# Mutating a minibinder against archaeal RNase P component 2

The target is archaeal RNase P component 2.

Target sequence: MKKIKRHRYIYFEVSYVEDSLFCTHPELIQTIQKQTYKLYSKSTKELGLWVIYFDGTIGILKCYHKEKENVIKLLQSLTKIGIKTVIITTYKTSGTIQGISKKKLNYTH

Starting binder sequence: SEEQERLAREIYREMRRRFGDELAEIYREAVERIGLSEETEAIPLLFYALEIYFERLEERGELSEEKKKRVMKFALSVMGV

Computed backbone of the complex, before any changes:
Amino acid sequence: MKKIKRHRYIYFEVSYVEDSLFCTHPELIQTIQKQTYKLYSKSTKELGLWVIYFDGTIGILKCYHKEKENVIKLLQSLTKIGIKTVIITTYKTSGTIQGISKKKLNYTH
Amino acid sequence: SEEQERLAREIYREMRRRFGDELAEIYREAVERIGLSEETEAIPLLFYALEIYFERLEERGELSEEKKKRVMKFALSVMGV
Repeated sequence: MKKIKRHRYIYFEVSYVEDSLFCTHPELIQTIQKQTYKLYSKSTKELGLWVIYFDGTIGILKCYHKEKENVIKLLQSLTKIGIKTVIITTYKTSGTIQGISKKKLNYTH
Repeated sequence: SEEQERLAREIYREMRRRFGDELAEIYREAVERIGLSEETEAIPLLFYALEIYFERLEERGELSEEKKKRVMKFALSVMGV
């Protein structure tokens, strides 16, 4: 296998029906692993799926570019993380890393 | 790759300009120690550095919602959000 695998990043937010409970990073990982198997009969590794940040309300995922829509659908299918009822909002992100150097002139202001 | 190295340098420069030396040095050290690879690109290392920075600020009683939001807004802009 000599093909280079490209990645995409997905920004999402978690809203809680009950205000007193926050999900943990391990609960999120376990939920995503279970849902990936349920929906796609695959492991998260096969999607290149990684939780690179999660603080209970803001999350960032990484996945193979081909899997972006599958991962968005996975996130939107989640109604619980652990025992906590959640509403997950996904946000549009660029399909590639935007070059900060291409916008250098605008950044000096 | 060269693209990732350029992005990491730009992230470092902008962090230092916007938020000062502490966050920028955490990021520089992370890139140096962990290295840029297919698994650890410039963006994952950015969020790694943010977690360390927020933890340090919280331990010192210096983390505010406003500061956290400003830093996160920058990080999301690097992702094209």

All structures and binding changes described here are computational predictions, with no laboratory measurement behind them.

## Variant 1: E3K/I43E/V78P

E3K/I43E/V78P greatly reduces predicted binding relative to the starting design, which remains the current lead. Binder I43 originally rests on target Y9 and binder V78 on target I100, while binder E3 has no lasting contact. The variant cannot be placed reliably on the target. A charge at a hydrophobic contact and a proline in helix 4 are both plausible causes.

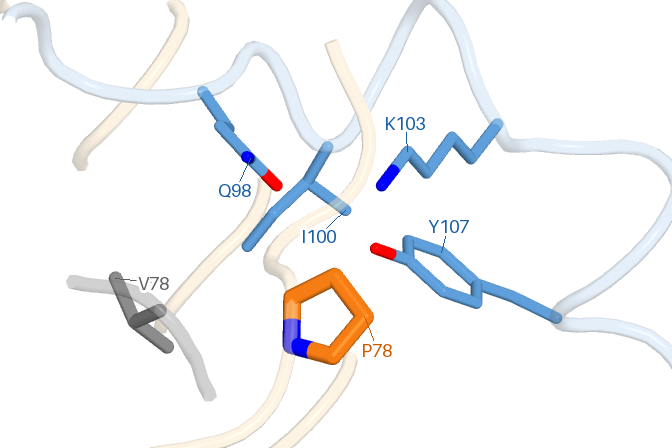
V78P overlaid on the earlier pose, with the old side chain gray, the new one orange, and target Q98, I100, K103 and Y107 blue. In every panel, a dashed line is a polar contact in that particular model; only those that persist from model to model count as bonds in the text.

## Variant 2: I43V

With I43V alone, predicted binding is reduced. Valine is one carbon smaller than isoleucine, and from this helix 3 position it no longer holds against target Y9. The binder shifts, bringing its E38 onto target I4 and taking its V81 off target T93. Isoleucine's extra reach toward the aromatic ring appears to matter, and I43 stays.

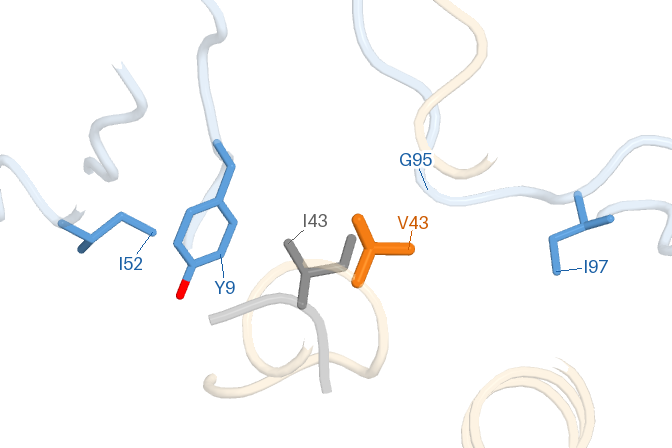
I43V with target Y9, I52, G95 and I97.

## Variant 3: E3M/E10M/M79E

E3M/E10M/M79E sharply reduces predicted binding and is discarded. In the current lead, binder E10 lies against target I100, and binder M79, in helix 4, sits on target Y9 and I60. No dependable complex emerges for the variant. A carboxylate on that largely nonpolar patch is the likeliest problem, although the helix 1 mutations may contribute.

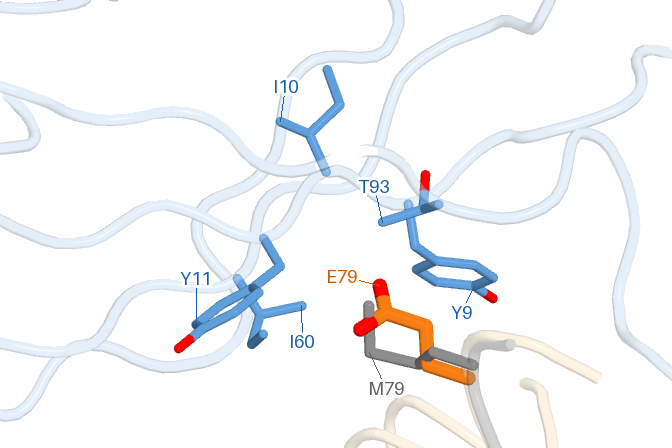
M79E overlaid on the earlier pose, near target Y9, Y11, I60 and T93.

## Variant 4: P44D/E65R/K73R

Predicted binding is improved by P44D/E65R/K73R, and this variant becomes the current lead. Binder P44, in helix 3, lies against target Y9 and I52. Its replacement hydrogen-bonds to target Y9 and forms a salt bridge with target K62, a natural pairing for a short acidic side chain.

Binder E14 also gains a salt bridge to target K104, while binder E38 lets go of target H7 and K62. Binder positions 65 and 73 make no lasting contact before or after, so D44 is the probable contributor, though it is not tested alone.

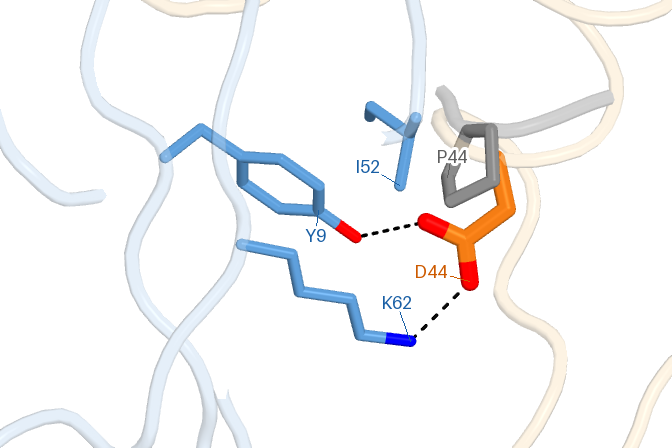
P44D with target Y9, I52 and K62.

## Variant 5: E14D/K68F/L76I

For E14D/K68F/L76I, predicted binding is greatly reduced. The shorter binder D14 loses the salt bridge to target K104, and K68F trades the one to target D55 for packing against target Y53. Binder I76 still meets target Y11. The binder also moves, losing contacts near its C terminus with target T93, S94 and I100. The missing charge pairs may explain part of the drop, and the variant is set aside.

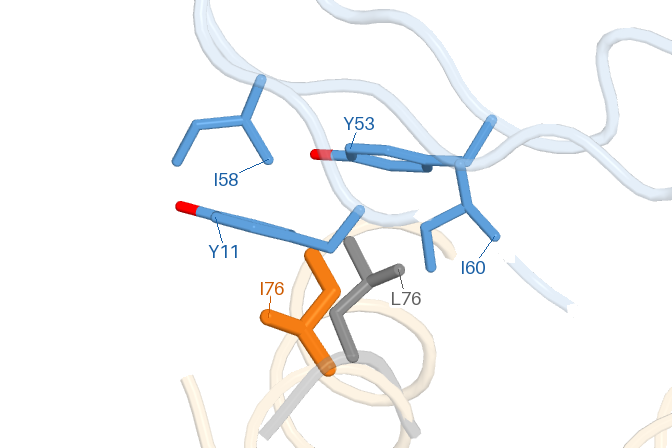
L76I with target Y11, Y53, I58 and I60, the old binder overlaid on the new pose.

## Variant 6: Q4E/R18E/A75F

Q4E/R18E/A75F reduces predicted binding and is not kept. Binder Q4 only grazes target I97, and none of the new side chains engages the target steadily, so direct contacts explain little. In the altered pose, binder L7, E39 and F47 lose their contacts with target I97, K62 and Y53, respectively. New packing of binder F47 on target Y9 and binder L76 on target I60 apparently does not compensate.

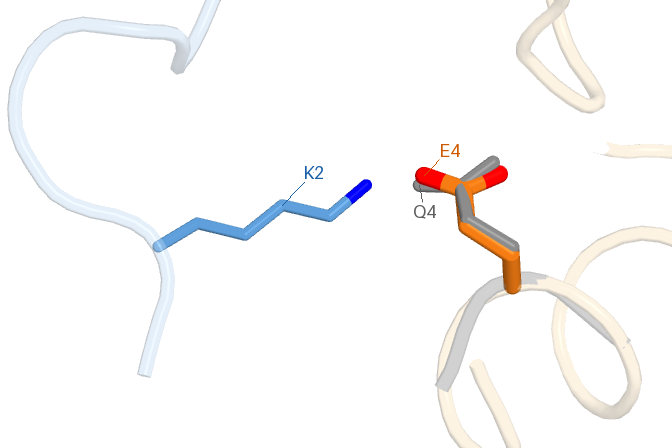
Q4E with target K2, the old binder overlaid on the new pose.

## Variant 7: E51R

The single mutation E51R improves predicted binding and joins the current lead. Binder E51, in helix 3, leans on target Y53, whereas R51 has no persistent partner in this model. The salt bridge from binder E14 to target K104 disappears, as does the backbone hydrogen bond from binder M79 to target S94. These contacts do not explain the gain. One possibility is a better charge balance on the glutamate-rich helix.

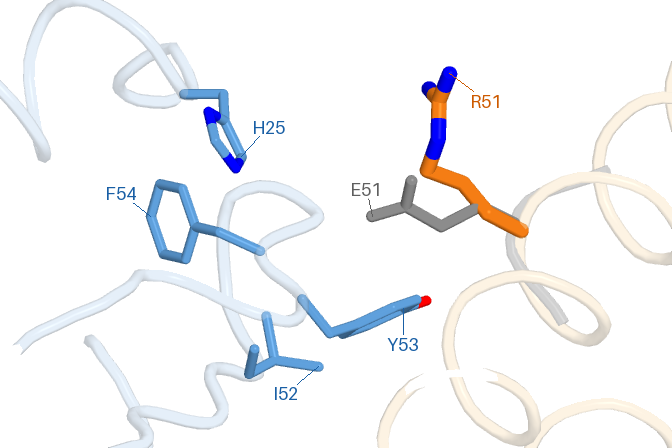
E51R with target H25, I52, Y53 and F54.

## Variant 8: L7A/E10P/F74M

Predicted binding is strongly reduced with L7A/E10P/F74M, so the current lead stands. Binder positions 7 and 10 lose their hold on target I97 and I100, and position 74 loses a faint touch on target I100. The binder settles differently, gaining contacts with target E13 and I58 but losing hydrogen bonds from its E39 and E41 to target K62 and Y9. Alanine probably offers too little nonpolar surface, and proline may distort helix 1.

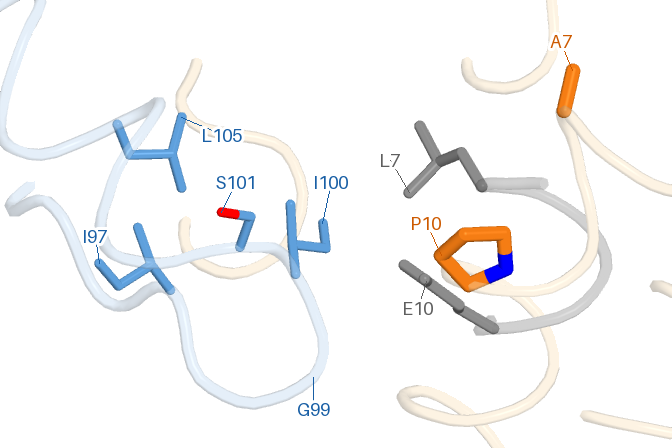
L7A and E10P with target I97, G99, I100, S101 and L105.

## Variant 9: E39H/F54W/L76F

E39H/F54W/L76F brings a large reduction in predicted binding and is dropped. Binder H39 keeps the backbone hydrogen bond to target K62. Binder W54 packs against and hydrogen-bonds to target Y53, which the phenylalanine only brushes, and binder F76 reaches target I60 as well as Y11. These richer contacts do not account for the loss. The pose changes, so the bulkier rings may be disturbing the overall fit.

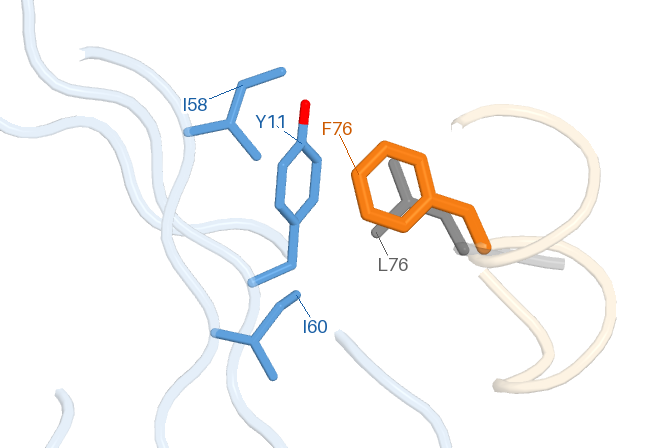
L76F with target Y11, I58 and I60.

## Variant 10: E10F/E38N/F54Y

E10F/E38N/F54Y leaves predicted binding essentially unchanged. Binder loop position 38 exchanges a marginal contact with target H7 for packing on target I4, and binder Y54 sits more fully against target Y53. Meanwhile, the pose shifts and binder positions 10 and 78 come away from target I100. The gains and losses may cancel, and the current lead is retained.

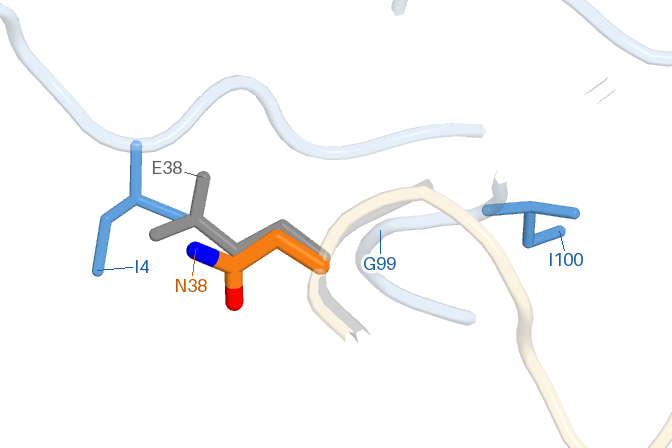
E38N with target I4, G99 and I100, the old binder overlaid on the new pose.

## Variant 11: S1D/Y27H/E55R

With S1D/Y27H/E55R, predicted binding is improved, and all three mutations are carried forward. Binder S1 has no stable partner, but D1 lies against target K3, where opposite charges could help even though no salt bridge is seen. Binder E41 also gains packing on target Y9. Binder positions 27 and 55, in helices 2 and 3, remain without steady contacts but could act through the fold or overall charge, so the credit cannot be assigned.

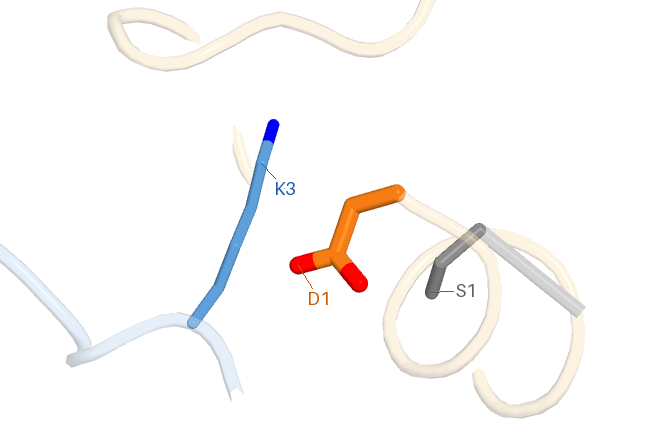
S1D with target K3.

## Variant 12: M15L/E39D/M79L

Predicted binding is reduced by M15L/E39D/M79L, which is not adopted. Binder position 15 stays out of contact, and binder D39 preserves the backbone bond to target K62. Binder L79 still covers target Y9 and I60 but lacks the backbone hydrogen bond to target S94, which M79 has regained in the current lead. Branched leucine may seat the end of helix 4 less well than flexible methionine. The bond alone is an incomplete explanation, since variant 7 improves while losing it.

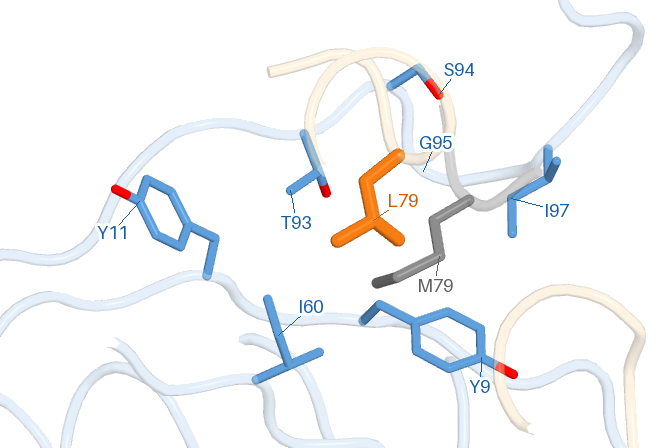
M79L with target Y9, Y11, I60, T93 and S94.

## Variant 13: L7F/E39A/F47L

L7F/E39A/F47L reduces predicted binding by a wide margin, and the current lead holds. Binder F47 spans target I52, Y53 and I60, whereas the smaller L47 misses I60. Binder position 7 leaves target I97 and only skims target I100 and K104, while binder A39 loses the backbone bond to target K62. In the new pose, binder E41 and D44 also lose their hydrogen bonds to target H7 and Y9. Reshaping the hydrophobic contacts may have pulled this polar network out of register.

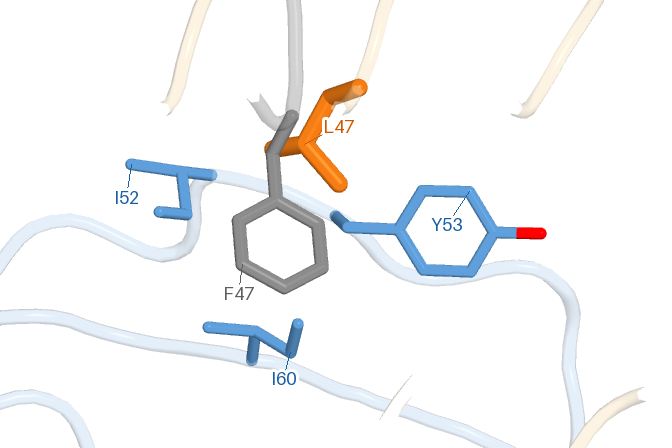
F47L with target I52, Y53 and I60.

## Variant 14: G80L

G80L by itself greatly reduces predicted binding. Binder G80, in the loop after helix 4, lightly touches target S94 and T96. Leucine packs against target T93 instead, while binder E41 and K68 lose their packing on target Y9 and D55. Glycine probably permits a close approach or a backbone turn that leucine cannot match, and it is kept.

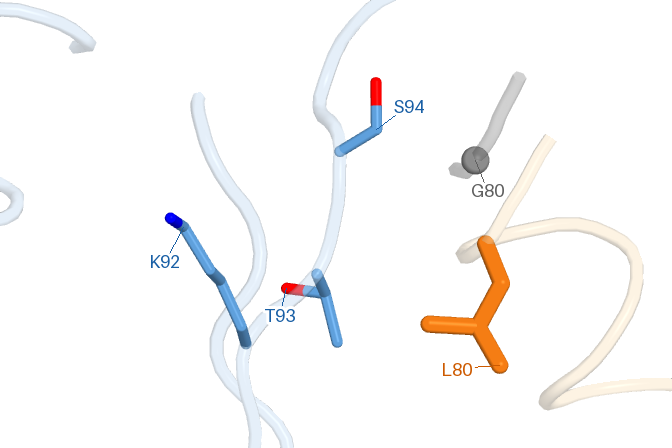
G80L with target K92, T93 and S94.

## Variant 15: E41I/D44R/V78N

Predicted binding is severely reduced for E41I/D44R/V78N, and the variant is discarded. In the current lead, binder E41 hydrogen-bonds to target H7, binder D44 bonds to target Y9 and K62, and binder V78 just reaches target I97. The variant has no trustworthy bound arrangement. Isoleucine cannot form a side-chain hydrogen bond, and arginine would put a positive charge beside target K62, so damage to this polar cluster is a reasonable inference.

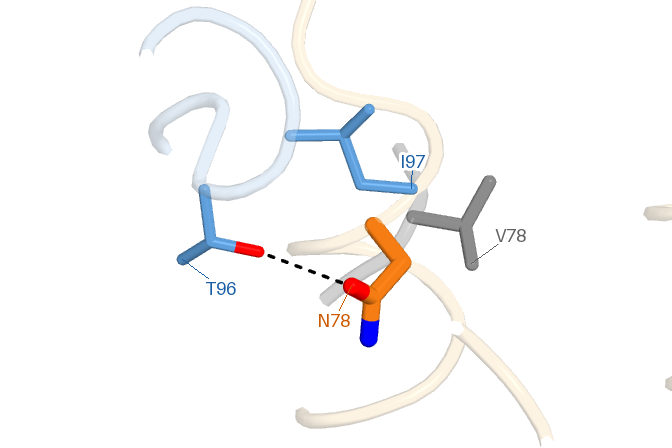
V78N with target T96 and I97.

## Variant 16: D44H/F47V/M72V

D44H/F47V/M72V leaves predicted binding greatly reduced and is not carried forward. The mutations remove the acidic partner of target K62, the ring that covers target I52, Y53 and I60, and the helix 4 methionine resting on target Y53. The binder's placement becomes uncertain. Valines are likely too short to fill these sites, but their effect cannot be separated from that of the lost charge.

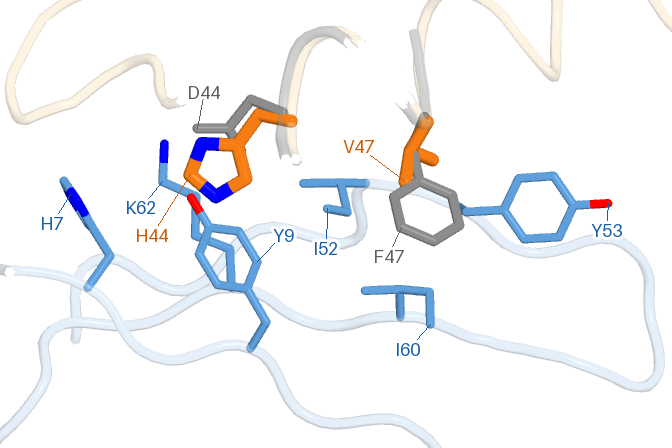
D44H and F47V overlaid on the earlier pose, near target Y9, I52, Y53, I60 and K62.

## The final design

Variant 11 is the best design overall, with predicted binding greatly improved over the start. It carries S1D/Y27H/P44D/E51R/E55R/E65R/K73R.

Final binder sequence: DEEQERLAREIYREMRRRFGDELAEIHREAVERIGLSEETEAIDLLFYALRIYFRRLEERGELSREKKKRVMRFALSVMGV

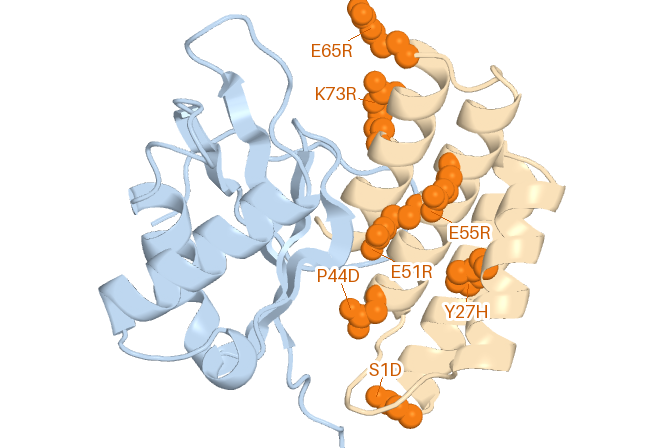
The final complex, with the target pale blue, the binder pale orange, and side chains that differ from the start as orange spheres.

## What this target wants from a binder

The predictions favor a hydrophobic face on helices 3 and 4 that fits the target's strands. Binder I43 and M79 cover target Y9, binder F47 and M79 meet target I60, and binder L76 rests on target Y11. Binder F47, F54 and M72 gather around target Y53, while binder L7 in helix 1 holds target I97.

Around that core, the models favor matched polar groups. A short acid at binder position 44 pairs with target Y9 and K62. Binder E41 hydrogen-bonds to target H7, binder E39 and M79 make backbone bonds to target K62 and S94, and binder K68 bridges to target D55. An acid at binder position 1 may suit target K3. Arginine is preferred to glutamate at binder position 51, the only gain isolated by a single mutation; it lies against target Y53 in the final model, though the reason for its benefit is unclear.

The clearest things to avoid are shortening binder I43 to valine and replacing binder G80 with leucine, as each alone reduces predicted binding. The combined mutations argue, less directly, against adding prolines to helices 1 and 4, putting charges on the hydrophobic face, removing the salt bridges at binder positions 44 and 68, shrinking binder F47, and crowding the interface with larger rings.